# Nanobody substitutions against a flavin reductase

The target is flavin reductase from Micromonospora sp. NBC_01796.

Target sequence: MRPTWRCRVCAADWPCGPARLALLAEFHRNRVALCLYLSAQYVRALEDLAEYAPNAPRENLYNRFIAWPPVPRR

Starting nanobody (VHH), numbered sequentially like the target: QVQLVESGGGLVQAGGSLRLSCAASGSSSIPDVTGWYRQAPGKQRDFLAVISRKGVAFYADSVKGRFTISRDNAKNTAYLQMNSLKVEDTAVYYCAAQLSLGDTKPYWGQGTQVTVSS

Co-folded model of the target and the binder:
Amino acid sequence: MRPTWRCRVCAADWPCGPARLALLAEFHRNRVALCLYLSAQYVRALEDLAEYAPNAPRENLYNRFIAWPPVPRR
Amino acid sequence: QVQLVESGGGLVQAGGSLRLSCAASGSSSIPDVTGWYRQAPGKQRDFLAVISRKGVAFYADSVKGRFTISRDNAKNTAYLQMNSLKVEDTAVYYCAAQLSLGDTKPYWGQGTQVTVSS
Repeated sequence: MRPTWRCRVCAADWPCGPARLALLAEFHRNRVALCLYLSAQYVRALEDLAEYAPNAPRENLYNRFIAWPPVPRR
Repeated sequence: QVQLVESGGGLVQAGGSLRLSCAASGSSSIPDVTGWYRQAPGKQRDFLAVISRKGVAFYADSVKGRFTISRDNAKNTAYLQMNSLKVEDTAVYYCAAQLSLGDTKPYWGQGTQVTVSS
């Protein structure tokens, strides 16, 4: 994953579809721990971007890392 | 083993400010990531802010502009500066830390109560 943040299996941007499903399963009923884990990966991705790709757009990283988990209800 | 201890909570009037501290002890290792969360009665814990070892920070939209997370690596302490406090900010505030990037089980503090009165 680091520093490219791509899935080692499908080469899509991490978290890919399968990784998102695995994370939701691992953190079942523990959205607080999931949020901490994802926010940790997000700030690490921001650090890697600043070091290795400083001109890359950052707004897509928020949706990619933080905003994707579904609301627990409806 | 790392222990996290929050401090700085208390009673404050709306519009006021508080600074929370999260001291890590019991290890010479600086946490890779430290974050702040809060839990109001009857609600789940909400994310507020997170900061990396290198000082890169991210904030929830609900507190952006009012709250500032910082850290002092020499003291192994993270801070949450809370300004323009509102009654809805009343909650128990928790810090959390991950010692390494691969960990999925964070360390949590015991929490500190913040009460904002009108």

All structures and binding outcomes here come from computation, not measurement.

## D32N + V50H

When D32N + V50H is introduced, the predicted complex is weaker than the starting one. The binder's Asp32, in CDR1, forms a salt bridge with target Arg44, which neutral asparagine cannot keep. In CDR2, histidine brings a ring where Val50 sits against target Ser39. No reliable pose emerges, so lost charge and crowding are both only suspects.

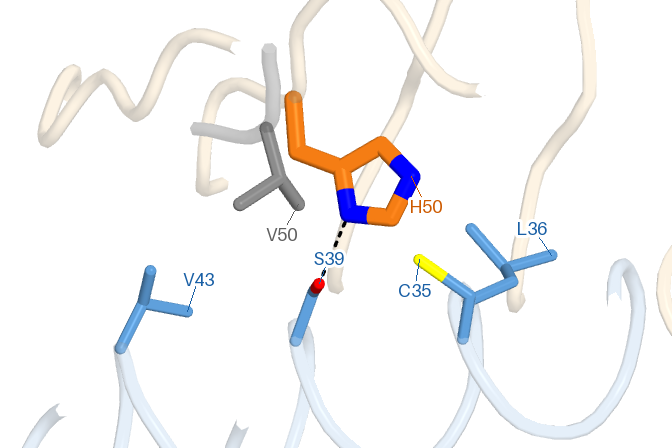
V50H near target Leu36, Ser39 and Val43, with the old side chain gray, the new one orange and target residues blue. These views use one predicted model apiece and draw its polar contacts as dashes; a bond that most other predictions lack is treated as absent in the text.

## D32T + K54Y

D32T + K54Y probably leaves the binder holding the target less tightly. Threonine also gives up the bridge to target Arg44, while tyrosine removes the positive charge of CDR2's Lys54, which lies against target Glu47. With no dependable pose, the blame cannot be divided. The starting design remains the current lead.

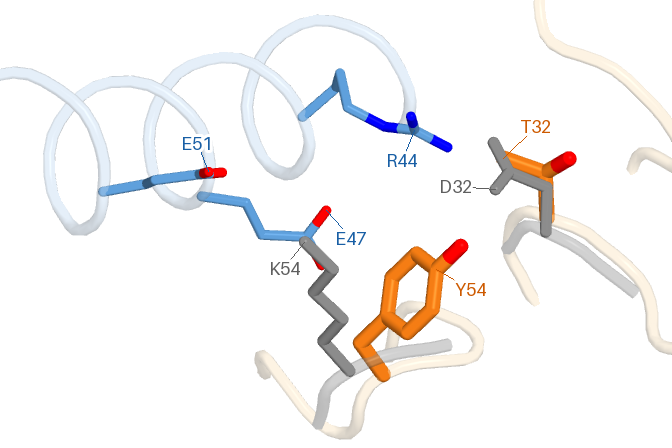
D32T and K54Y with target Arg44, Glu47 and Glu51.

## V50T + L101R + P106F

In the V50T + L101R + P106F variant, the predicted hold on the target is stronger. Threonine is about valine's size, and keeps the packing on target Ser39 while adding a hydrogen bond to it. In CDR3, Phe106 covers target Leu36 and Tyr37, where proline reaches only Leu36.

The binder's Arg101 looks less comfortable: it replaces a leucine lying on target Arg2 and Arg44, and puts a like charge beside Arg2. Framework Tyr37 also loses its contacts with target Leu36. The gains at 50 and 106 plausibly outweigh this, though neither is isolated. All three substitutions enter the current lead.

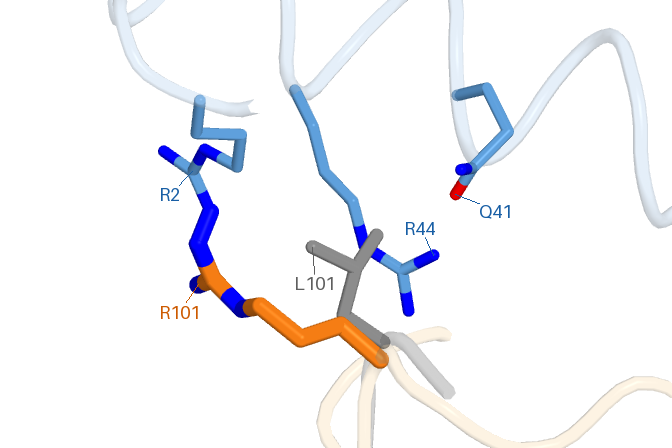
L101R with target Arg2, Gln41 and Arg44.

## P31I + V56H

Introducing P31I + V56H increases the predicted affinity. Binder position 31, in CDR1, has no consistent target contact as either residue. In CDR2, His56 keeps valine's packing on target Leu46 and Glu47 but loses Val43, and the backbone of binder Arg53 gains a hydrogen bond to Glu47. The loops may be settling better, but the contacts explain little. Both substitutions are kept.

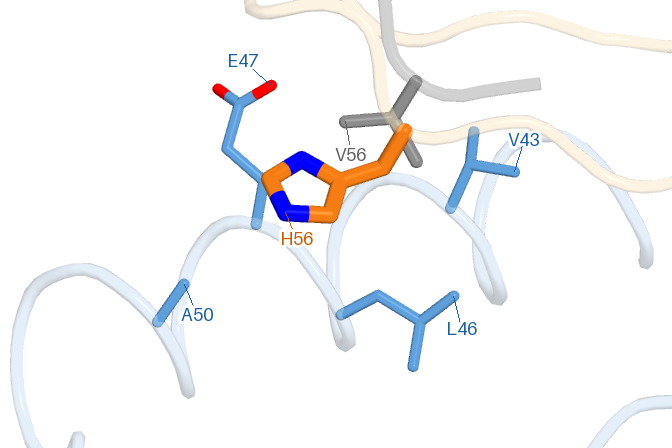
V56H with target Val43, Leu46, Glu47 and Ala50.

## T50F + S52F + Q98D

The computed verdict on T50F + S52F + Q98D is strongly detrimental, with no trustworthy pose. In the current lead, CDR2's Thr50 and Ser52 hydrogen-bond to target Ser39 and Glu47, respectively. Phenylalanines cannot make those bonds and probably crowd the helix. Aspartate in place of CDR3's Gln98 might pair with target Arg44, to which the glutamine hydrogen-bonds, but it does not rescue the set.

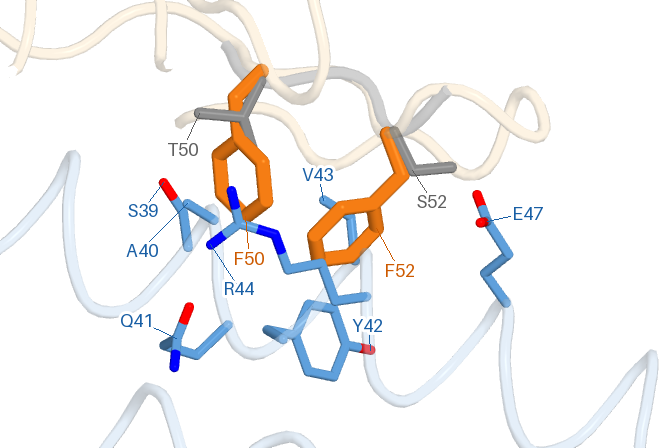
T50F and S52F laid onto the earlier pose, with target Ser39, Val43 and Glu47.

## S52Y + K54T + H56D

When S52Y + K54T + H56D is introduced, the modelled complex is much weaker and has no convincing pose. All three CDR2 positions touch target Glu47. Tyrosine puts bulk in Ser52's place, threonine forfeits the salt bridge Lys54 now makes with target Glu51, and aspartate brings negative charge toward Glu47. Crowding and repulsion are both reasonable explanations.

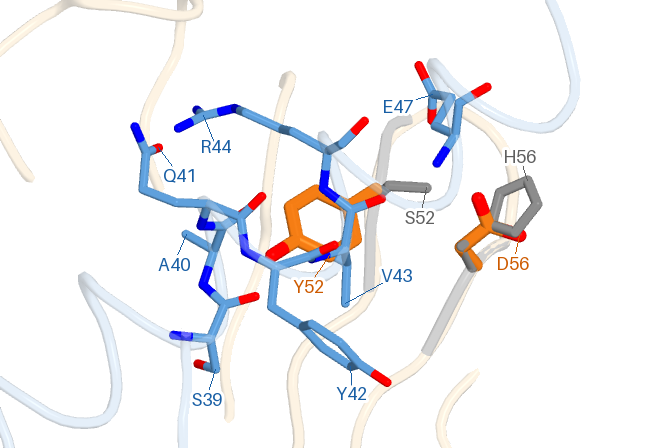
S52Y and H56D laid onto the earlier pose, with target Tyr42, Val43 and Glu47.

## K54N + S100Y

K54N + S100Y probably loosens the binder's grip. Its Asn54 still packs on and hydrogen-bonds to target Glu47, but the salt bridge to Glu51 is gone. In CDR3, Ser100 makes a backbone hydrogen bond to target Arg44, whereas tyrosine only grazes that residue. A new bond from binder His56 to Glu47 apparently cannot cover these losses, and the current lead stands.

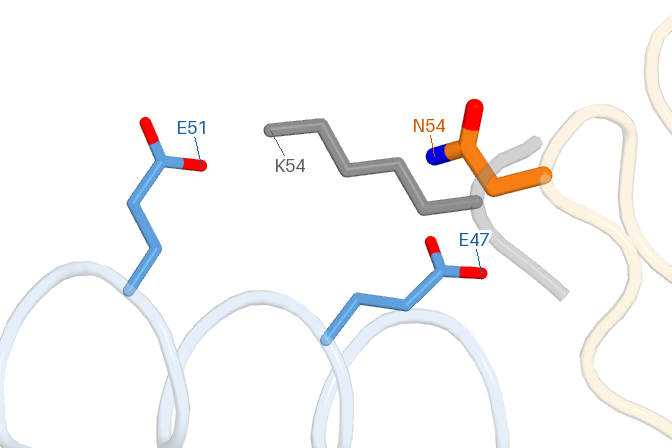
K54N with target Glu47 and Glu51.

## A57E + F106S

In the A57E + F106S variant, the predicted hold is far weaker, and no pose is reliable. Serine removes the binder's aromatic cover over target Leu36 and Tyr37. CDR2's Ala57 only brushes target Val43, so glutamate there replaces little contact, although it adds charge near a hydrophobic side chain. The missing ring is a likely cause, but is not tested alone.

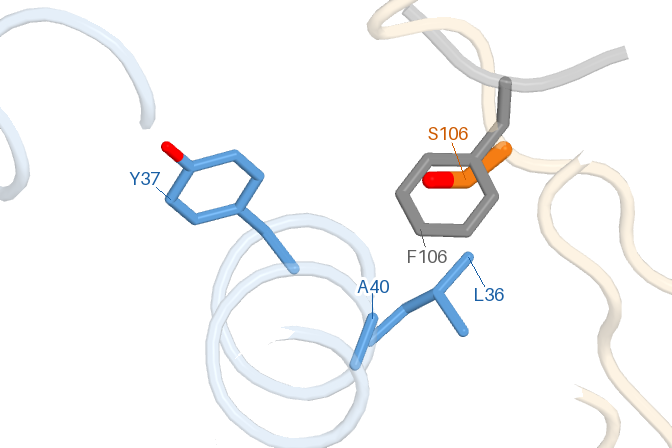
F106S with target Leu36, Tyr37 and Ala40.

## Q98L + G102R

Introducing Q98L + G102R raises the expected affinity. In CDR3, Leu98 trades glutamine's hydrogen bond to target Arg44 for packing against it, which makes sense given arginine's long hydrocarbon stem. The binder's Arg102 replaces a glycine with no steady contact and lands near target Arg8, a like charge that hardly explains a gain.

Elsewhere, binder Asp32 adds a salt bridge to target Arg2, though it also nears Glu47, and binder Val33 reaches target Val43. The benefit may therefore be partly indirect. This design becomes the current lead.

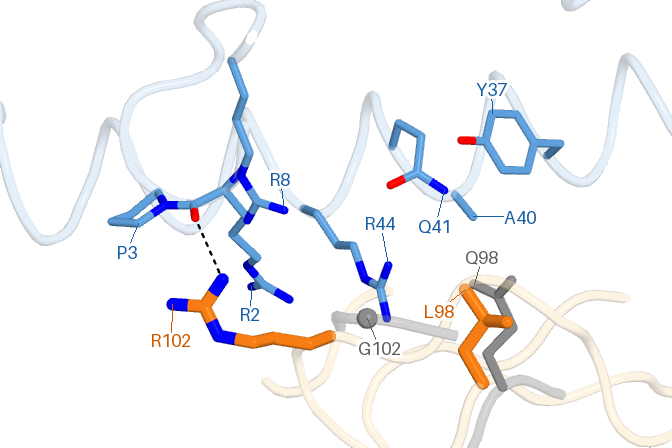
Q98L and G102R with target Arg2, Arg8 and Arg44.

## D32G + T50R + F106R

The prediction for D32G + T50R + F106R is a large loss, without a credible pose. On the binder, Gly32 abandons the bridges to target Arg2 and Arg44, Arg50 puts a long chain where threonine fits against target Ser39, and Arg106 brings charge to hydrophobic target Leu36. Any of these could be costly.

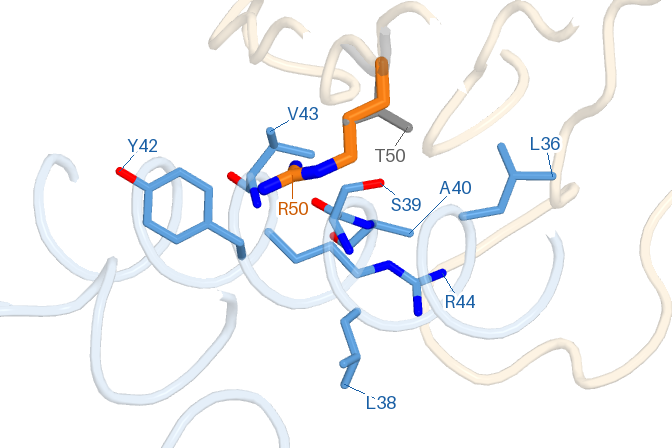
T50R laid onto the earlier pose, with target Leu36, Ser39 and Val43.

## H56T + F106P

When H56T + F106P is introduced, the predicted complex is far weaker. Locally it looks respectable: binder Thr56 packs on target Val43, Leu46 and Glu47 and hydrogen-bonds to Glu47, while the restored Pro106 touches target Ala33 and Leu36. But the pose shifts. Some starting contacts return, such as binder Thr104's bond to target Glu26, while the binder loses Asp32's bridge to Arg2 and Val33's packing on Val43. The repositioning may matter more than the local gains.

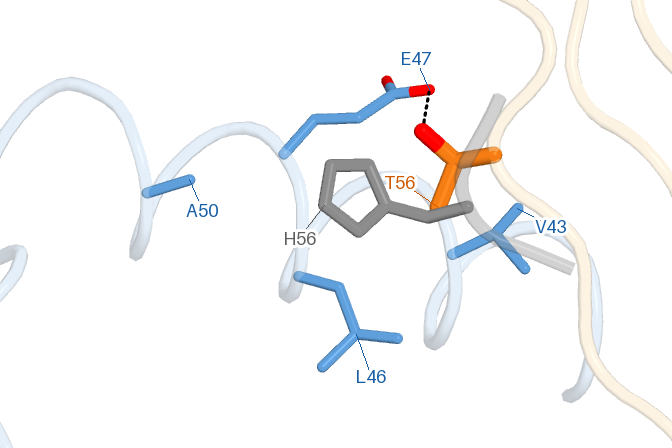
H56T with target Val43, Leu46, Glu47 and Ala50.

## D32Y + H56T

D32Y + H56T probably leaves the binder attached far less tightly, and no pose can be trusted. Tyrosine replaces the binder's small acid between target Arg2 and Arg44 with a neutral ring, and threonine removes the histidine lying on target Leu46 and Glu47. Each replacement of Asp32 so far has fared worse, suggesting that its charge matters, though none comes alone.

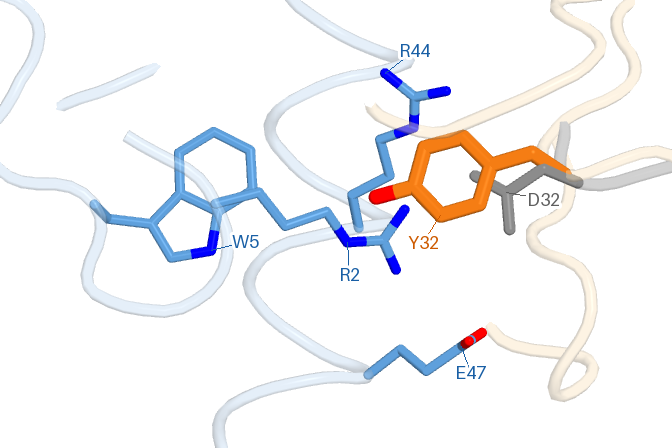
D32Y laid onto the earlier pose, with target Arg2, Trp5, Arg44 and Glu47.

## A57T + S100G

In the A57T + S100G variant, the modelled hold is stronger. The binder's Thr57 lightly touches target Tyr42, Val43 and Leu46, where alanine skims only Val43. Its Gly100 keeps serine's backbone hydrogen bond to target Arg44, which needs no side chain. Glycine may ease the CDR3 conformation, but such small contact changes do not settle the cause. Both substitutions join the current lead.

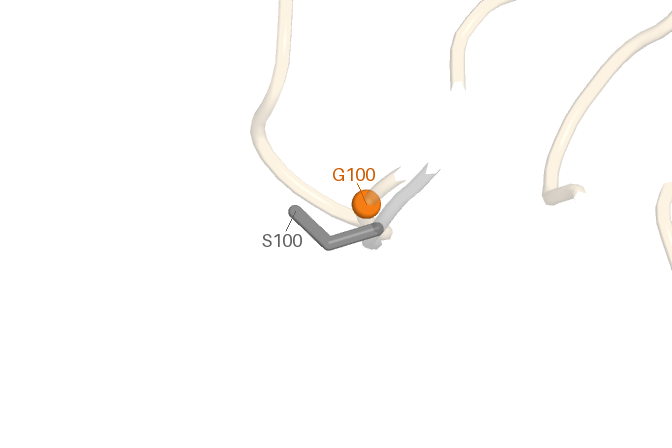
S100G, with no target residue close enough to be drawn.

## L98V + G100N

Introducing L98V + G100N sharply decreases the predicted affinity and leaves no dependable pose. Both CDR3 positions meet target Arg44. Valine is shorter than leucine and may not reach it, while asparagine could disturb the loop shape behind glycine's backbone bond.

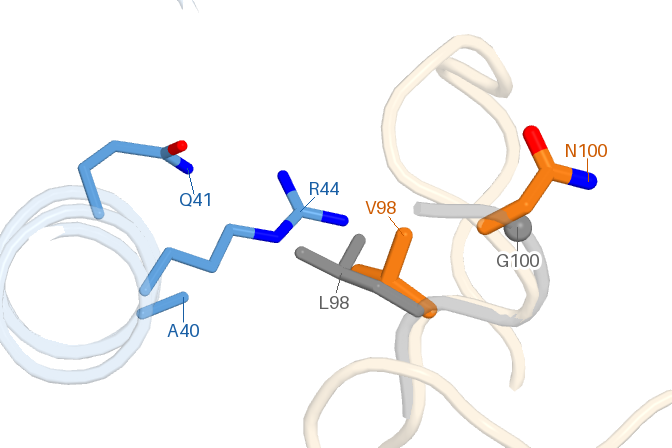
L98V and G100N laid onto the earlier pose, with target Ala40, Gln41 and Arg44.

## L98W + R101A

The modelled verdict on L98W + R101A is strongly unfavorable. The binder's Trp98 packs on target Leu36 and Ala40 instead of Arg44, and its Phe106 loses target Tyr37. In the current lead, Arg101 forms a salt bridge with target Glu47 and backbone hydrogen bonds to Arg2 and Arg44, despite the like charge nearby. Alanine only grazes those arginines. Both substitutions thus loosen the contacts around Arg44, which likely contributes.

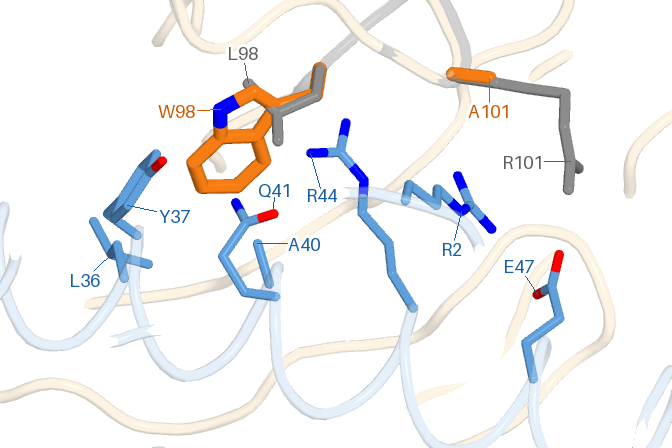
L98W and R101A with target Arg2, Leu36, Ala40, Arg44 and Glu47.

## H56T + G100S + R101S

When H56T + G100S + R101S is introduced, the computed complex is much weaker. Binder Thr56 again hydrogen-bonds to target Glu47. However, Ser100 has no steady contact, and Ser101 merely packs on target Arg44, without arginine's salt bridge or backbone bonds. Binder Asp32 also loses target Arg2. Ser100 bonds to Arg44 in earlier leads, so its detachment here probably depends on the accompanying substitutions.

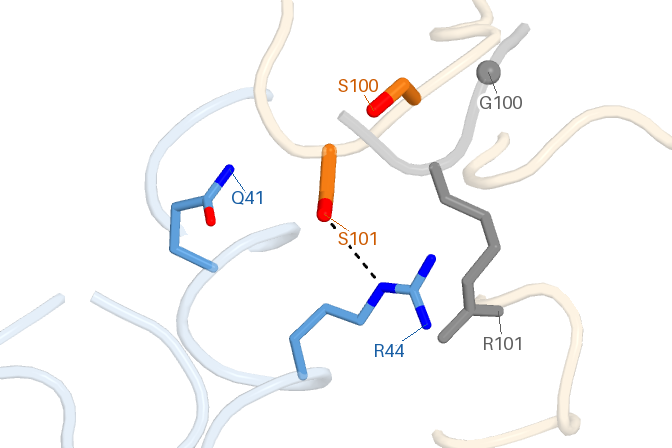
G100S and R101S with target Gln41 and Arg44, the old binder laid onto the new pose.

## What this target wants from a binder

The best design is the lead reached with A57T + S100G, carrying P31I + V50T + V56H + A57T + Q98L + S100G + L101R + G102R + P106F. It is predicted to bind far better than the start, with a confidently modelled interface.

Final sequence: QVQLVESGGGLVQAGGSLRLSCAASGSSSIIDVTGWYRQAPGKQRDFLATISRKGHTFYADSVKGRFTISRDNAKNTAYLQMNSLKVEDTAVYYCAALLGRRDTKFYWGQGTQVTVSS

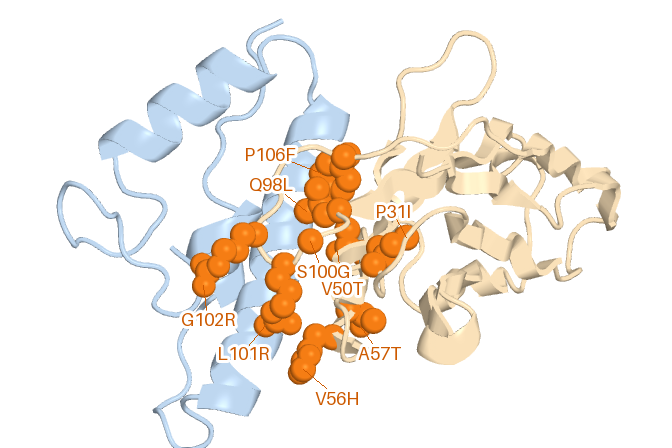
The final complex, with the target pale blue, the binder pale orange and side chains that differ from the start as orange spheres.

Since substitutions always come in groups, single-position preferences are inferences. Around target Arg2 and Arg44, the predictions favor an acid at binder position 32, leucine at 98 and a CDR3 backbone free to hydrogen-bond, with glycine at 100. For target Glu47 and Glu51, they favor positive partners in binder Arg101 and Lys54, with His56 packed alongside.

Against target Ser39 and Val43, small hydroxyl side chains suit binder positions 50 and 52. The binder's Phe106 covers target Leu36 and Tyr37, supported by framework Phe47 and Trp108 on Leu36, while its unchanged Phe58 rests on target Tyr42, Tyr62 and Ile66.

The predictions argue against bulk at binder positions 50 and 52, removing the charge at 32 or 54, shortening Arg101, or giving up the rings at 56 and 106. A new hydrogen bond, like Thr56's, is not enough when contacts elsewhere are lost.